A tryptophan on one of the target's helices, flanked by arginines and close to a patch of phenylalanines and valines, is the landmark of this binding site. The target is holo-[acyl-carrier-protein] synthase from Desulfomonile tiedjei, and the binder is a helical miniprotein of 82 residues.

Target sequence: MILGIGVDLVPVARMKRVLRSRWADRFVSRVFLPEEIVHCKSAPDPAQSYAARFAAKEAMAKALGTGFTRGVGPGNILVAGSEASRPEIILTGRVSELAKDMQIRSIHVSLSHTQETAAAFVVVETV

Starting binder: SMAALQEKLDAVRFAAKMIAYMIKDLNNEELDLLREDIEKSLSTLDYVKRVGGPTGSKEFNEDIARTRKRLNSFLKTIDRLQ

Predicted structure:
Amino acid sequence: MILGIGVDLVPVARMKRVLRSRWADRFVSRVFLPEEIVHCKSAPDPAQSYAARFAAKEAMAKALGTGFTRGVGPGNILVAGSEASRPEIILTGRVSELAKDMQIRSIHVSLSHTQETAAAFVVVETV
Amino acid sequence: SMAALQEKLDAVRFAAKMIAYMIKDLNNEELDLLREDIEKSLSTLDYVKRVGGPTGSKEFNEDIARTRKRLNSFLKTIDRLQ
Repeated sequence: MILGIGVDLVPVARMKRVLRSRWADRFVSRVFLPEEIVHCKSAPDPAQSYAARFAAKEAMAKALGTGFTRGVGPGNILVAGSEASRPEIILTGRVSELAKDMQIRSIHVSLSHTQETAAAFVVVETV
Repeated sequence: SMAALQEKLDAVRFAAKMIAYMIKDLNNEELDLLREDIEKSLSTLDYVKRVGGPTGSKEFNEDIARTRKRLNSFLKTIDRLQ
């Protein structure tokens, strides 16, 4: 049974602007896990890779229906995999505990992009 | 044009998301710089509201109001952290 659906669009140019700003290190370290950072930095278009993962984290929060509240933060939502593989969302910490309380059984994610925009679509299923 | 105003609004909304994720990890010097950036963003919202508000959709105007409220909330947070 579908518990929630989330979609988010992130302009690559806006992510690129943040990554070039004085806030880049603070933002990146707060939002992305180390393995995501390693992957994004090695990608052909790092800003696009960051934008896609950010969109996925935002879409996941929308699918939960809580946003980033009650300890739900983007650092607890790992977007695993590469552009050549099927991405998946792995929840940790307080977000994992919330998902367990909500009886979430499956999380589906799809990523897509143009040169200008990264998109993520998330479906959350319960029992 | 309304498209240009929507783009300015969307840029400020994205900046607000960035601020939300990092504000509590900033030191006092960084908080001073962030206050300046927030004031610039509020000025941009004031411009967008003044030029686009009268002909903008309900959603457009609600987004401006929500974003302004969020930015003012960050200024209060900076006051508490310093």

All structures and outcomes here come from computation, with nothing measured in an experiment. Each trial alters the parent, meaning the best binder so far.

What happens when Y21F removes a hydroxyl from the binder's first helix? The variant comes out ahead in the prediction. The binder's Tyr21 sits among the target's Phe27, Val31, Phe54, Phe68 and Pro74 and forms a hydrogen bond with Glu58. Phenylalanine gives up that bond but keeps the nonpolar neighbours and a backbone hydrogen bond to the target's Arg30, while the binder's Lys17 slips off the target's Phe54. In so greasy a pocket, the hydroxyl may cost more to bury than its bond repays. Y21F is carried forward.

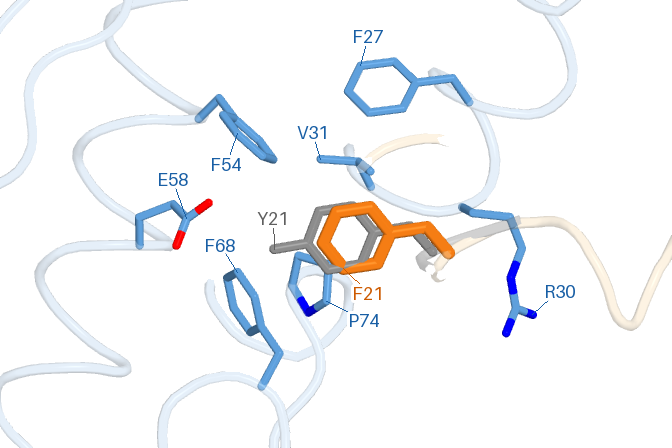
Y21F among the target's Phe27, Val31, Phe54, Glu58, Phe68 and Pro74, with the old side chain gray, the new one orange and target residues blue. Throughout, dashed lines are the polar contacts of just the one model drawn; the text follows the consensus of the predictions, so the two can differ.

How does D10E/D37S, with a substitution in each of the first two helices, compare? It is expected to hurt. Binder position 10 only grazes the target's Arg14 as either acid. The binder's Asp37, however, forms a salt bridge with the target's Arg22 and a hydrogen bond with Trp23, and serine holds neither. That loss is the likelier cause, although the trial does not separate the substitutions.

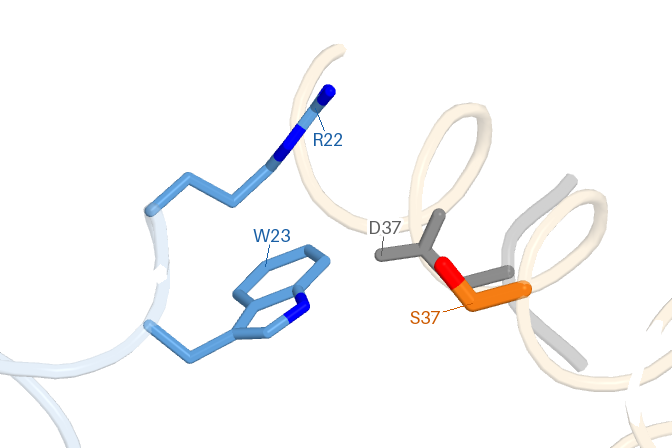
D37S beside the target's Arg22 and Trp23.

What does M22F, late in the first helix, do? The modelled interaction gets stronger. The binder's Met22 lies against the target's Trp23 and Arg26, and phenylalanine keeps both while also reaching Phe27. A rigid ring plausibly fills this aromatic corner better than a flexible chain. Elsewhere, the binder's Lys17 settles against the target's Phe54 and Glu58, and its Phe21 loses the backbone bond to Arg30. The parent now carries Y21F/M22F.

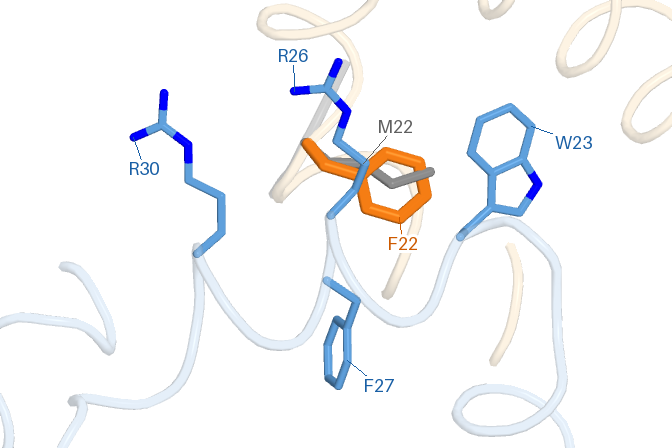
M22F with the target's Trp23, Arg26, Phe27 and Arg30.

Does shortening an acid early in the first helix, E7D, matter? The prediction is essentially unchanged. Either acid at binder position 7 forms a salt bridge with the target's Arg14, and aspartate adds a hydrogen bond involving the backbone. The shared charge seems to count for more than the length. The parent keeps Glu7.

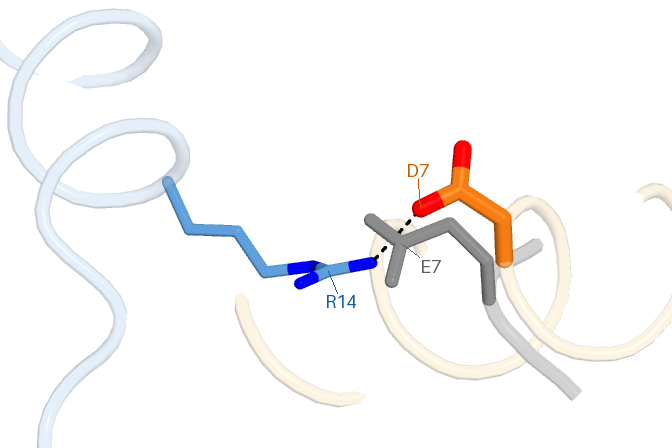
E7D next to the target's Arg14.

What about L34V in the second helix? The variant comes out level in the prediction. The binder's Leu34 rests on the target's Trp23, and so does valine, suggesting that a smaller aliphatic group is enough here. The binder's Phe14 loses touch with the target's Met15 at no evident cost. The substitution is not kept.

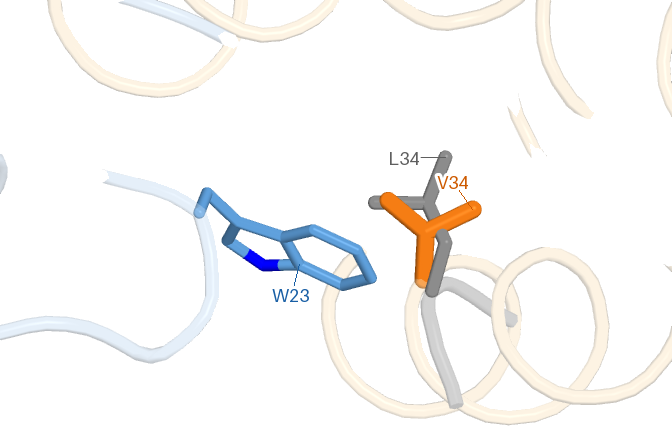
L34V beside the target's Trp23.

What follows when A11Y adds a large ring to the first helix? The modelled interaction stays about as strong. The binder's Ala11 just brushes the target's Arg14, whereas tyrosine lies along both Arg14 and Arg17. Meanwhile the binder's Phe14 loses contact with the target's Met15. The new contacts may be too exposed to add much, or may be offset by that loss. Ala11 stays.

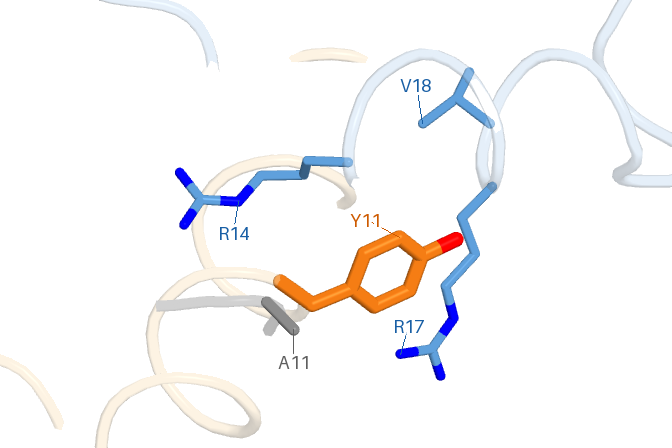
A11Y near the target's Arg14, Arg17 and Val18.

How does the binder fare with M18E/D37V? It falls far behind in the prediction, and no reliable bound arrangement emerges. In the parent, the binder's Met18 touches the target's Val18 and Phe27, so glutamate would bring a charge into a nonpolar patch. Valine at binder position 37 also removes the acid that engages the target's Arg22 and Trp23. Both are plausible harms, but the variant's own contacts cannot be read.

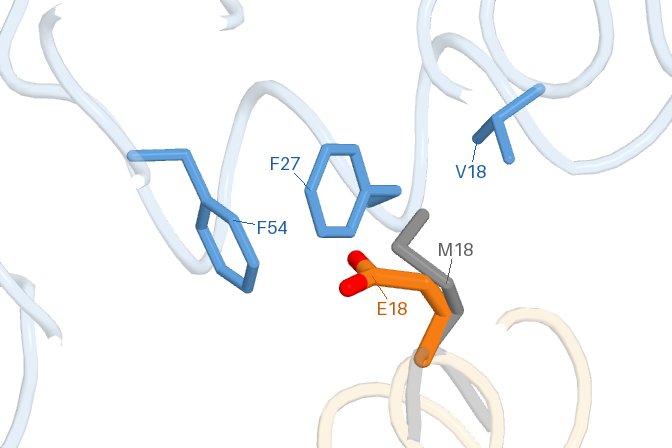
M18E, overlaid on the parent's pose, with the target's Val18, Phe27 and Phe54.

What is the effect of L34Y, an aromatic substitution in the second helix? The modelled interaction gets much weaker. Tyrosine at binder position 34 still touches the target's Trp23, as leucine does, so the contacts do not explain the drop. Since valine is tolerated, the ring's bulk or its hydroxyl may be a poor fit.

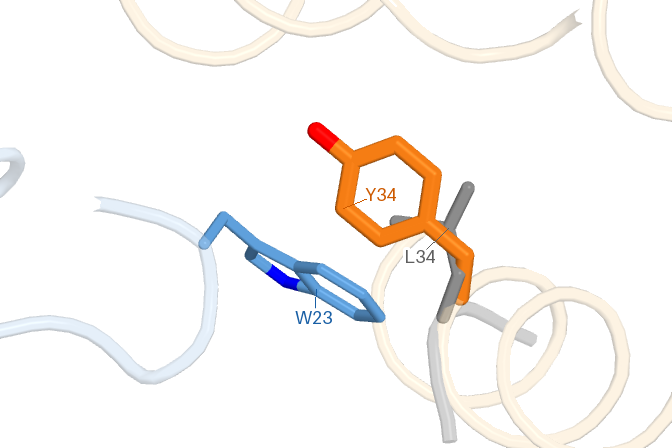
L34Y against the target's Trp23.

Where does F14Q/M18W, on neighbouring turns of the first helix, leave the design? This pair comes out behind in the prediction. The binder's Phe14 nestles among the target's Val10, Arg14, Met15, Val18 and Phe54, and glutamine retains only Arg14. Tryptophan at binder position 18 keeps methionine's contacts with the target's Val18 and Phe27 and spreads to Arg14, Met15 and Phe54. It thus covers much of the vacated surface, yet apparently cannot stand in for Phe14. Either substitution could contribute to the decline.

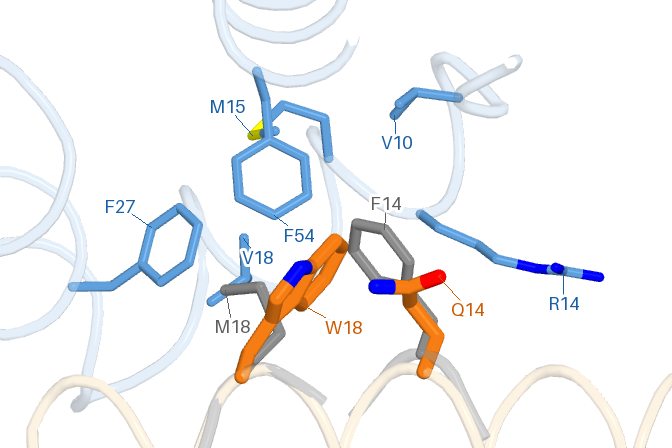
F14Q/M18W with the target's Val10, Arg14, Met15, Val18, Phe27 and Phe54.

What does L33Y do in the second helix? It is expected neither to help nor to hurt. Leucine and tyrosine at binder position 33 both lean on the target's Arg22 and Trp23. This position seems to have room for a ring without profiting from it, and the parent keeps leucine.

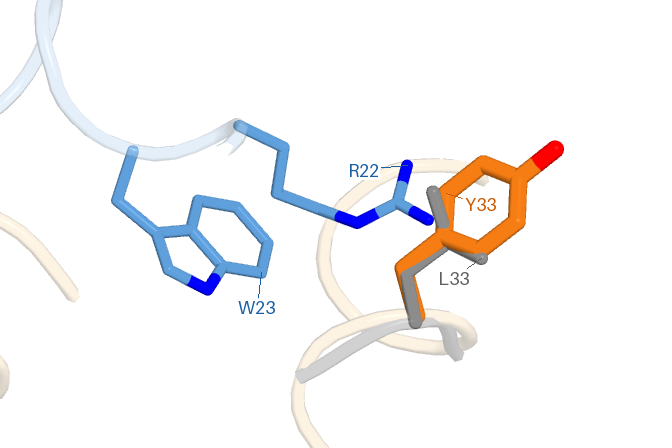
L33Y beside the target's Arg22 and Trp23.

And L34F, one residue along? The prediction puts it behind the parent. Phenylalanine keeps the contact with the target's Trp23, but the binder's Phe14 loses its contact with the target's Phe54. With both rings unfavourable and valine neutral, binder position 34 appears limited in space, and extra bulk may nudge the binder out of register.

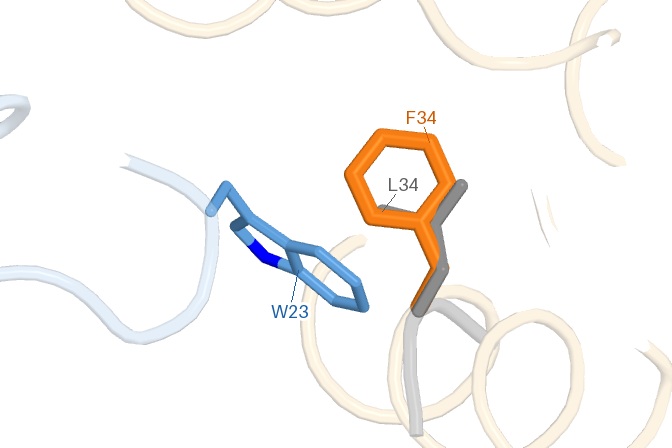
L34F next to the target's Trp23.

What comes of replacing two acids through E7Y/D37K? The modelled interaction weakens. Tyrosine at binder position 7 has a backbone hydrogen bond with the target's Arg14 but no salt bridge. Lysine at binder position 37 hardly reaches the target's Trp23 and puts a positive charge where Arg22 had an acidic partner. The binder's Phe14 also parts from the target's Phe54. Losing the charge pairs probably matters, though their shares are unknown.

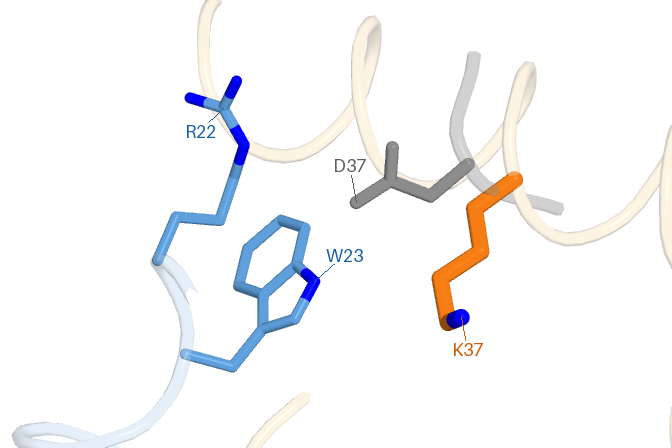
D37K near the target's Arg22 and Trp23.

What does D37V do by itself? It is expected to hurt. Valine makes no lasting contact with the target, so the links to Arg22 and Trp23 vanish. The binder's Phe14 and Glu30 also lose their respective contacts with the target's Phe54 and Trp23. This isolates the value of the binder's Asp37. The decline is milder than with M18E/D37V, implying that Glu18 adds harm of its own.

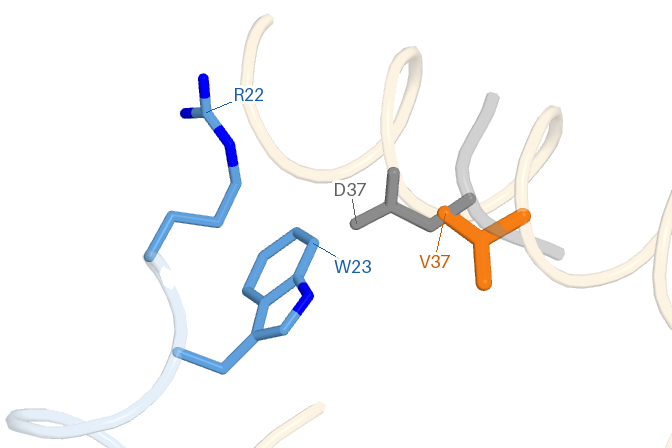
D37V with the target's Arg22 and Trp23.

How does E7D/M18A, which shortens two side chains on the first helix, turn out? It is expected to help. The binder's Asp7 again keeps the salt bridge to the target's Arg14 and adds a backbone hydrogen bond. Its Ala18 still touches the target's Val18 and Phe27, while its Lys17 no longer lies against Glu58. Because E7D alone is neutral on this parent, the gain probably comes from M18A or from the pairing. A small nonpolar side chain may let the helix seat more comfortably. Both substitutions join the parent.

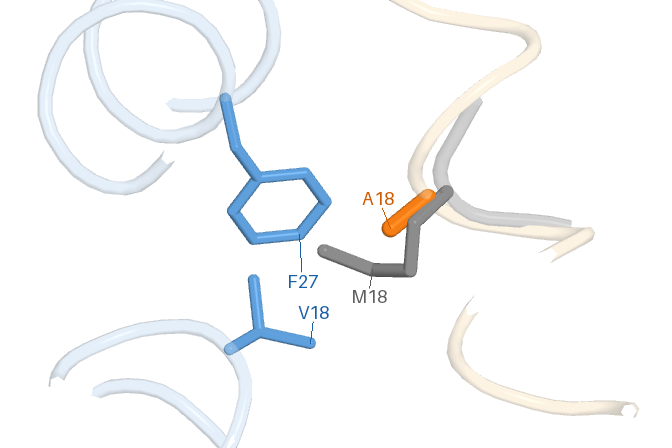
M18A facing the target's Val18 and Phe27.

What happens when F14L swaps one hydrophobic residue for another in the first helix? The variant comes out far behind in the prediction. Leucine at binder position 14 keeps the target's Arg14 and Val18 but loses Val10, Met15 and Phe54. The binder's Asp10 gains a salt bridge to the target's Arg14 as Asp7 loses its backbone bond there, which does not rescue the design. The pocket seems to need the ring's reach and shape as well as its greasiness.

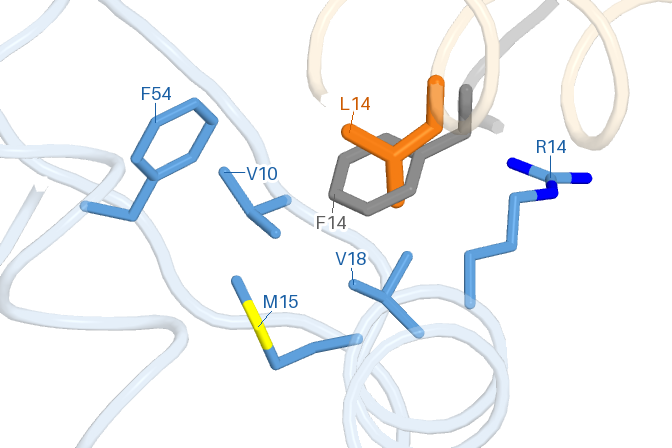
F14L among the target's Val10, Arg14, Met15, Val18 and Phe54.

What is the result of L34Q/D37V in the second helix? The modelled interaction becomes far weaker. Glutamine at binder position 34 stays against the target's Trp23 and adds a hydrogen bond to it, but Val37 again fails to engage the target. The binder's Ala11 and Ala18 also lose their respective contacts with the target's Arg14 and Val18. The drop exceeds that of D37V alone, hinting that a polar residue suits position 34 poorly, although the parents differ.

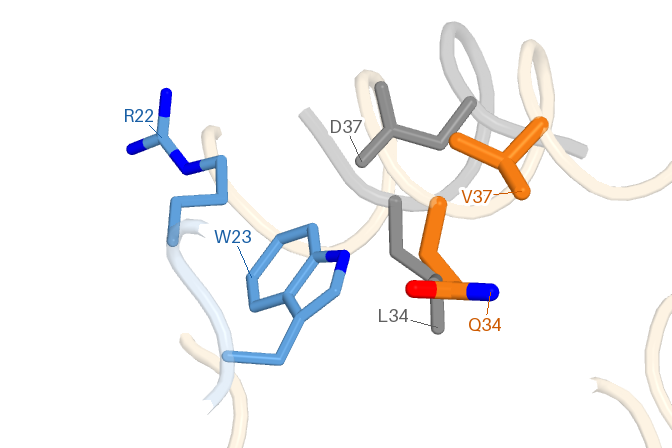
L34Q/D37V beside the target's Arg22 and Trp23.

The best design overall carries E7D/M18A/Y21F/M22F. It comes out far ahead of the starting binder in the prediction, and its interface is modelled with confidence.

Final binder: SMAALQDKLDAVRFAAKAIAFFIKDLNNEELDLLREDIEKSLSTLDYVKRVGGPTGSKEFNEDIARTRKRLNSFLKTIDRLQ

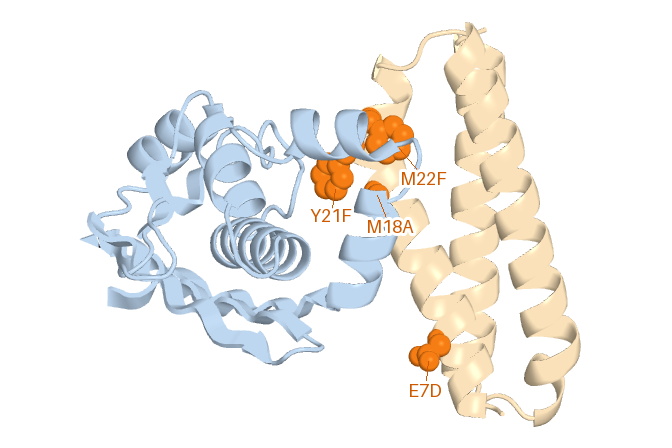
The whole final complex, with the target pale blue, the binder pale orange and side chains that differ from the start as orange spheres.

The predictions favor a first helix that presents phenylalanines at binder positions 14, 21 and 22. These fill, in turn, the target's pocket around Val10, Met15 and Phe54, the nonpolar cluster around Val31 and Phe68, and the corner between Trp23 and Phe27. Among them, binder position 18 does best small and nonpolar. Against the target's Trp23, binder position 34 suits leucine or valine, while position 33 accepts leucine or tyrosine.

Around this core, the predictions favor acids facing the target's arginines, most clearly the binder's Asp37 at Arg22, with either acid at position 7 for Arg14. The binder's Asp25, Glu30 and Lys17 pair with the target's Arg30, Arg26 and Glu58 respectively, but are untested. The changes to avoid are giving up the ring at binder position 14 or the acid at 37, adding a ring at 34, and probably placing a charge at 18 or a polar side chain at 34.